Side-chain swaps in a nanobody against dynein light chain roadblock

The target is dynein light chain roadblock: MAEVEETLKRIQSQNGVQGIIIVNAEGIPIKTTLDNASTVQYAGLIHQLVMKARSTVRDIDPQNDLTFLRIRSKKNEIMIAPGESEHIRTIS

The starting nanobody, numbered sequentially along its chain, is: QVQLQESGGGLVQPGGSLRLSCSASGSAANADQFGWYRQALGKQRELVANIKSDGKTTYIDSVKGRFTISRDNAKNMVYLQMNSLKPEDTAVYFCNATRRDSGNENILDWYWGQGTQVTVSS

All structures and binding changes described here are computed predictions, and none has been measured.

The first step is Asn50Leu + Asp101Trp + Asp109Arg + Trp110Ala. Asn50, in CDR2, grazes the target's Asn36. In CDR3, both aspartates form salt bridges with the target's Lys31, while Trp110 rests against its Pro29, Ile30, Thr32, Asn36, Thr39 and Val40. At first pass, the swaps seem to hurt predicted binding badly. No reliable pose emerges. Losing the large ring and both salt bridges is a plausible cause, though the effects cannot be separated.

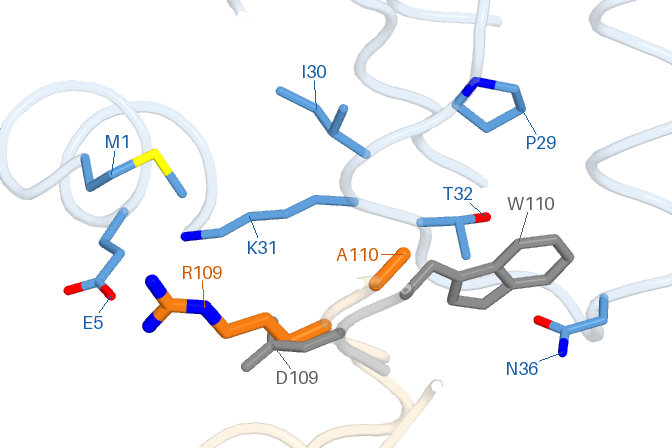
Trp110Ala and Asp109Arg near the target's Pro29, Ile30, Lys31 and Thr32, with old side chains gray, new ones orange and target residues blue. Dashes in these pictures mark polar contacts in a single prediction; the text follows the consensus of the predictions, so the two can differ.

Next comes Leu108Tyr, at a CDR3 position whose backbone hydrogen-bonds to that of the target's Thr32. With this swap, predicted recognition improves, and the variant becomes the current lead. Tyr108 keeps the backbone bond, and neighboring Ile107 now also reaches the target's Gln12. The ring gains no contact of its own, so it may act by settling the loop.

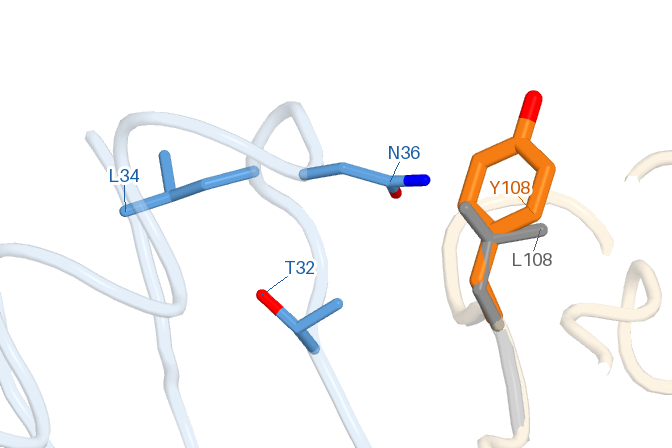
Leu108Tyr beside the target's Thr32, Leu34 and Asn36.

Ile107Gly removes the side chain that lies against the target's Leu8, Gln12 and Lys31. The binder bearing it underperforms the current lead in the prediction and is set aside. Gly107 only brushes the target's Thr32 and Thr33. Glycine probably leaves a nonpolar patch uncovered and makes the loop more flexible.

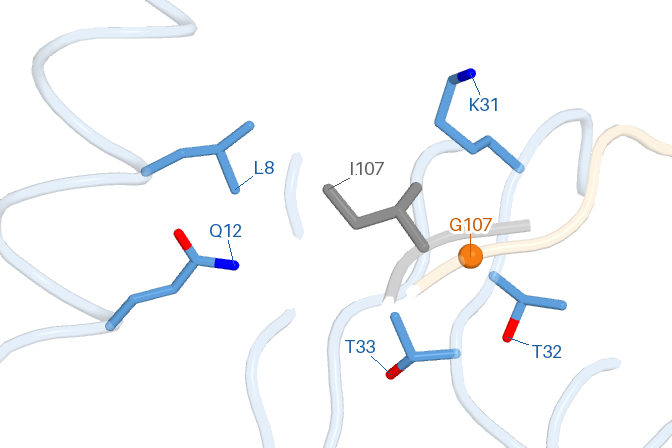
Ile107Gly with the target's Leu8, Gln12, Lys31, Thr32 and Thr33.

Asn106Leu + Ile107Asp + Tyr108Thr + Asp109Asn rewrites a stretch of CDR3. Asn106 skims the target's Gln12, Thr32 and Thr33, and the other residues supply the packing on Leu8, the backbone bond to Thr32 and a salt bridge to Lys31. This variant is dropped, as it is predicted to bind far worse. It has no dependable pose. A charge placed on a nonpolar patch and the loss of the bridge may both contribute.

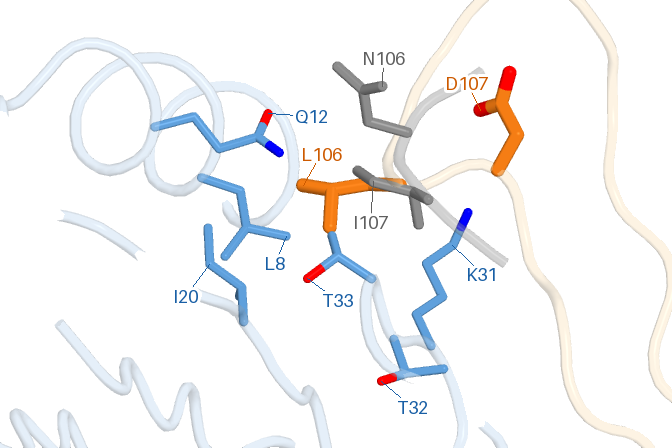
Ile107Asp and Asn106Leu near the target's Leu8, Gln12, Lys31 and Thr33.

Asn30Gly + Asn106Lys pairs a CDR1 residue that has no lasting target contact with the lightly touching Asn106. Predicted affinity shows little departure from the current lead, which stays. Gly30 remains out of contact and Lys106 grazes the same residues as before, although Ile107 loses its packing on the target's Gln12. Both positions appear peripheral.

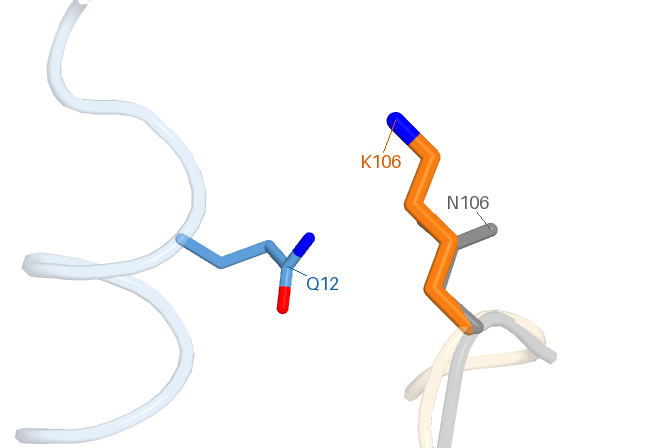
Asn106Lys near the target's Gln12.

Ser102Pro changes a CDR3 residue with no stable hold on the target. Relative to the current lead, it leaves the modelled association about the same and is not kept. Pro102 makes no lasting contact either, and the loop seems to accept its rigid backbone without benefit.

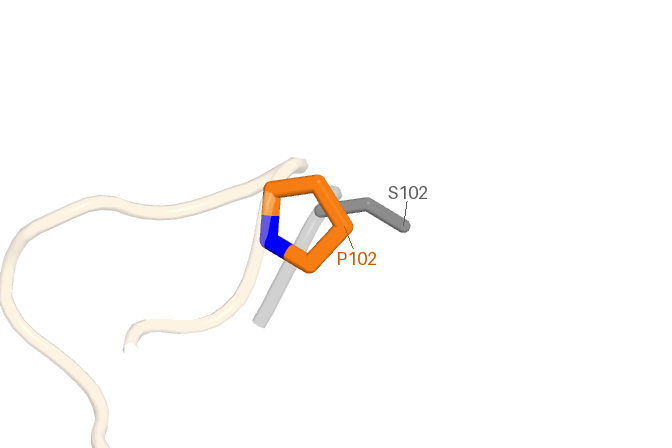
Ser102Pro, with no target residue close enough to be drawn.

The next step is Thr98Asp + Asn104Asp + Asn106Glu + Ile107Leu, all in CDR3. Thr98 just reaches the target's Asn36, Asn104 hydrogen-bonds to its Gln12, Asn106 skims the surface, and Ile107 covers its Leu8, Gln12 and Lys31. The combination seems to hurt predicted binding, so the current lead stands. Asp98 and Asp104 keep the old contacts, Glu106 slips away from Gln12, and Leu107 trades Leu8 and Gln12 for Thr32. The added acids find no new partner and may repel one another in an already acidic loop, but the shifted packing could also matter.

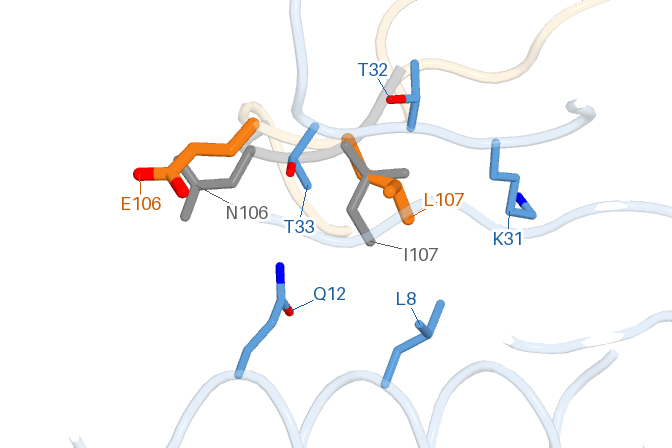
Ile107Leu and Asn106Glu with the target's Leu8, Gln12, Lys31, Thr32 and Thr33.

Asp101Ser + Ile107Tyr + Tyr108Gly + Asp109Gly replaces both partners of the target's Lys31, along with the residues that meet its Leu8 and Thr32. Should these swaps be made, recognition is expected to deteriorate sharply, so none is retained. The variant finds no convincing pose. Besides the lost salt bridges, adjacent glycines may loosen the segment that pairs with the target's strand.

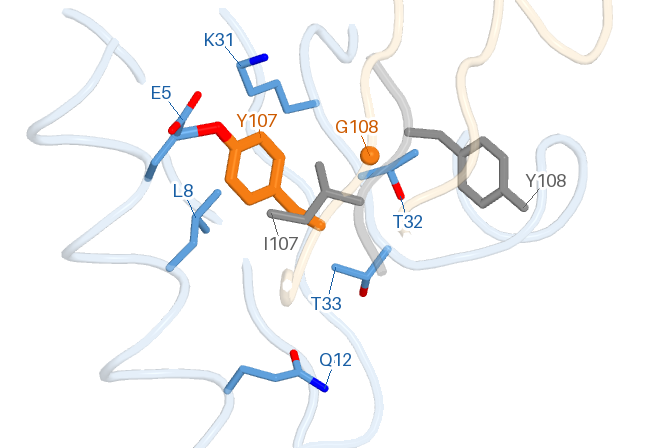
Ile107Tyr and Tyr108Gly near the target's Leu8, Gln12, Lys31 and Thr32.

Asn50Gln + Asp101Gly + Asn104Leu + Ile107Phe alters the slight contact with the target's Asn36, a bridge to its Lys31, the hydrogen bond to its Gln12 and the packing around its Leu8. This binder is predicted to perform much like the current lead and does not replace it. Gln50 still grazes Asn36, and Gly101 loses contact. Leu104 lies along the target's helix at Glu5, Leu8 and Lys9, while Phe107 extends the old packing to Ile20, Thr32 and Thr33. The extra nonpolar contact may offset the lost polar bonds.

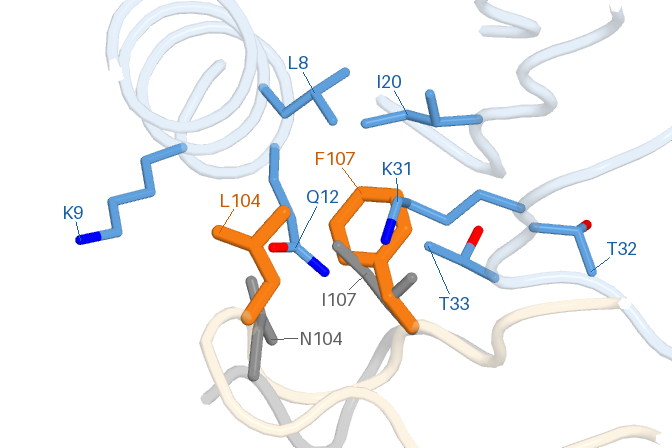
Ile107Phe and Asn104Leu against the target's Leu8, Lys9, Gln12, Ile20 and Lys31.

Thr98Lys + Ile107Leu returns to the threonine at the edge of the target's Asn36 and the isoleucine over its Leu8, Gln12 and Lys31. The variant is predicted to bind better and becomes the current lead. Lys98 packs against Asn36, and Leu107 against the target's Lys31, Thr32 and Thr33. The binder's framework Gln44 picks up the target's Leu45, while Asp101 loses its salt bridge. Leu107 also appeared in the weaker, acid-rich variant, so its effect probably depends on the accompanying swaps.

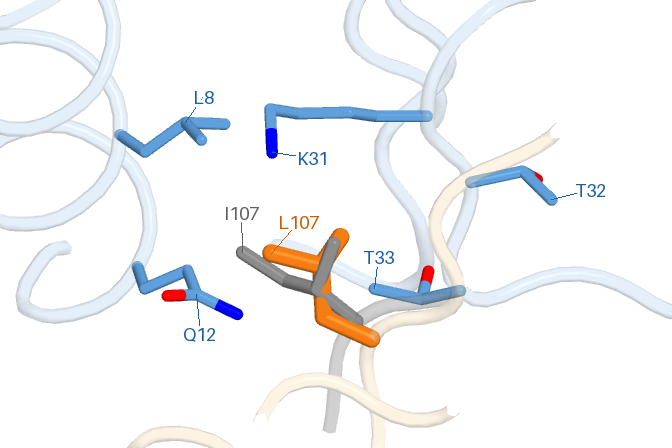
Ile107Leu beside the target's Leu8, Lys31, Thr32 and Thr33.

Lys98Tyr + Asp101Leu + Leu107Arg + Tyr108Phe follows. Lys98 and Leu107 make the contacts just described, Tyr108 holds its backbone bond, and Asp101 sits near the target's like-charged Glu5. Predicted affinity declines steeply from the current lead, and the swaps are discarded. No trustworthy pose remains to explain this, though Arg107 would bring a positive charge close to the target's Lys31.

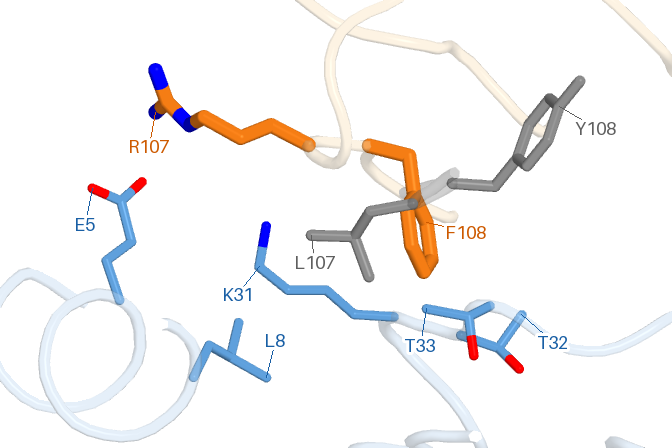
Leu107Arg and Tyr108Phe, laid onto the earlier design's pose, near the target's Leu8, Lys31 and Thr32.

In Asn50Leu + Asp101Ala + Leu107Lys + Trp110Tyr, the outgoing Asn50 hydrogen-bonds to the target's Asn36, Asp101 lies near its Glu5, Leu107 covers its Lys31 to Thr33, and Trp110 spans strand and helix. Relative to the current lead, the swaps greatly weaken the modelled association and are rejected. Tyr110 keeps the backbone bond to the target's Ile30 and hydrogen-bonds to Asn36, but no longer reaches Val40. Leu50 takes up packing on Asn36 as Lys98 loses it, Ala101 has no lasting contact, and Lys107 only skims Thr32 and Thr33. Thinner packing at 107 and 110 is a likely cause.

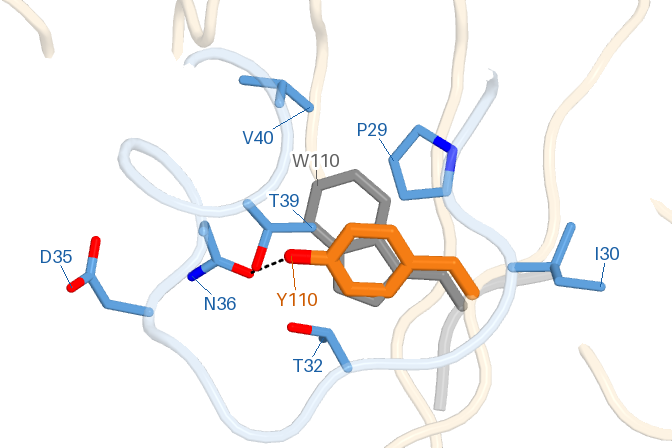
Trp110Tyr among the target's Pro29, Ile30, Thr32, Asn36, Thr39 and Val40.

Asp101Asn changes only the acid beside the target's Glu5. The swap seems to help predicted binding, and this variant is now the current lead. Asn101 hydrogen-bonds to Glu5, although the binder's Gln44 lets go of the target's Leu45. An amide of nearly the same shape probably turns repulsion into attraction, at little cost because the salt bridge was already gone.

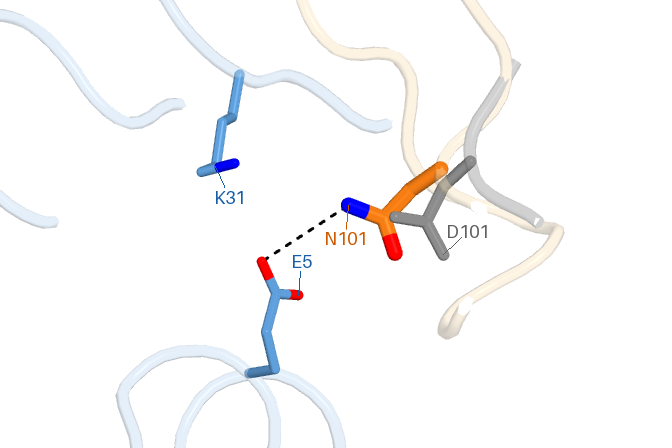
Asp101Asn with the target's Glu5 and Lys31.

Asn50Lys + Asn101Thr + Asn106Leu + Asp109Ser replaces two lightly touching asparagines, the new partner of the target's Glu5 and the remaining bridge to its Lys31. With these swaps, predicted recognition deteriorates greatly, and the current lead is unchanged. Lys50 and Leu106 make only glancing contact, Thr101 loses Glu5, and Ser109 offers Lys31 just a neutral hydrogen bond. At the target's Asn36, the binder's Gln33 loses a hydrogen bond and Lys98 exchanges packing for one. The weakened pairings with Glu5 and Lys31 may account for much of the loss.

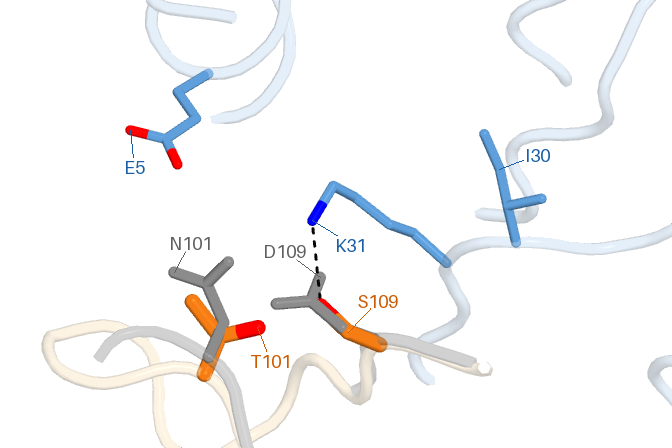
Asp109Ser and Asn101Thr near the target's Glu5, Ile30 and Lys31.

The next step is Thr58Val + Lys98Ile + Glu105Pro + Leu107Val. Thr58 in CDR2 and Glu105 in CDR3 have no lasting target contact, Lys98 rests on the target's Asn36, and Leu107 on its Lys31 and Thr32. The binder bearing these swaps outperforms the current lead in the prediction and takes its place. Val58 and Pro105 stay out of contact, Ile98 merely grazes Asn36, and Val107 lightly touches the target's Leu8, Gln12 and Lys31 to Thr33. The contacts do not explain the gain, though proline and the branched side chains may stiffen the loop.

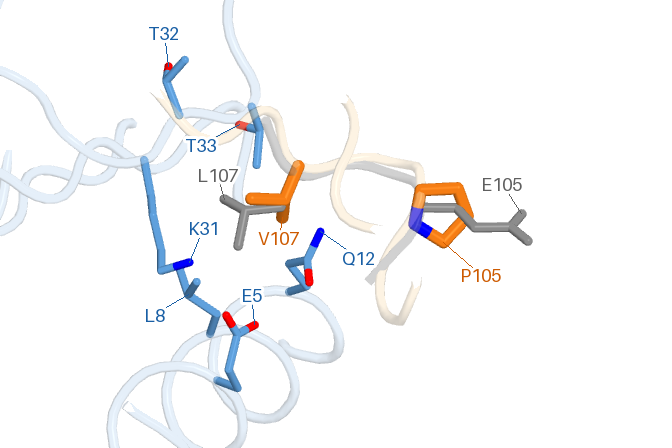
Leu107Val and Glu105Pro near the target's Leu8, Gln12, Lys31 and Thr32.

Ile98Ser + Asn101Phe + Asn106Tyr + Trp110Lys alters the faint contacts at 98 and 106, the hydrogen bond to the target's Glu5 and the ring between its strand and helix. The variant is predicted to bind far worse and is dropped. It yields no credible pose. A flexible, charged lysine is probably a poor substitute for the broad tryptophan ring, though the other swaps may share the blame.

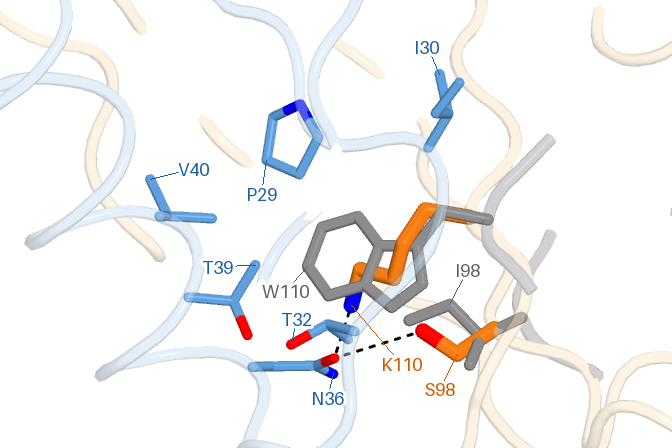
Trp110Lys and Ile98Ser near the target's Pro29, Ile30, Thr32, Asn36, Thr39 and Val40.

The best design overall carries Thr58Val + Thr98Ile + Asp101Asn + Glu105Pro + Ile107Val + Leu108Tyr. It has a confidently modelled interface and is predicted to bind far better than the starting nanobody.

Its sequence is: QVQLQESGGGLVQPGGSLRLSCSASGSAANADQFGWYRQALGKQRELVANIKSDGKTVYIDSVKGRFTISRDNAKNMVYLQMNSLKPEDTAVYFCNAIRRNSGNPNVYDWYWGQGTQVTVSS

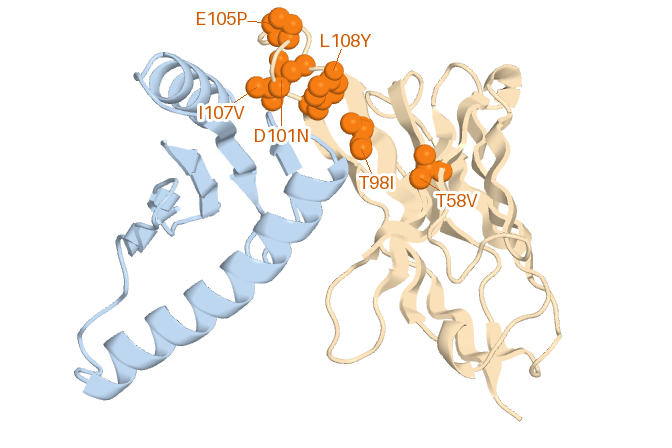
The final complex, with the target pale blue, the binder pale orange and the side chains that differ from the start as orange spheres.

For this target, the predictions favor a CDR3 whose backbone pairs with the target's Ile30 and Thr32, with tyrosine at binder position 108, tryptophan at 110 and aspartate at 109 facing the target's Lys31. Every variant that replaced Trp110 or Asp109 fared far worse, though always alongside other swaps. Position 101 is best served by a neutral amide that bonds to the target's Glu5, and 107 by a nonpolar side chain such as valine, leucine or isoleucine. Asn104 and Gln33 add hydrogen bonds to the target's Gln12 and Asn36. The framework residues Tyr37, Gln44, Arg45 and Trp112, never varied, cover the target's Val40, Gly44, Ile28 and Pro29. The predictions disfavor glycine or a charge at 107, extra acids crowded into the loop, and combinations that give up several of these central contacts at once.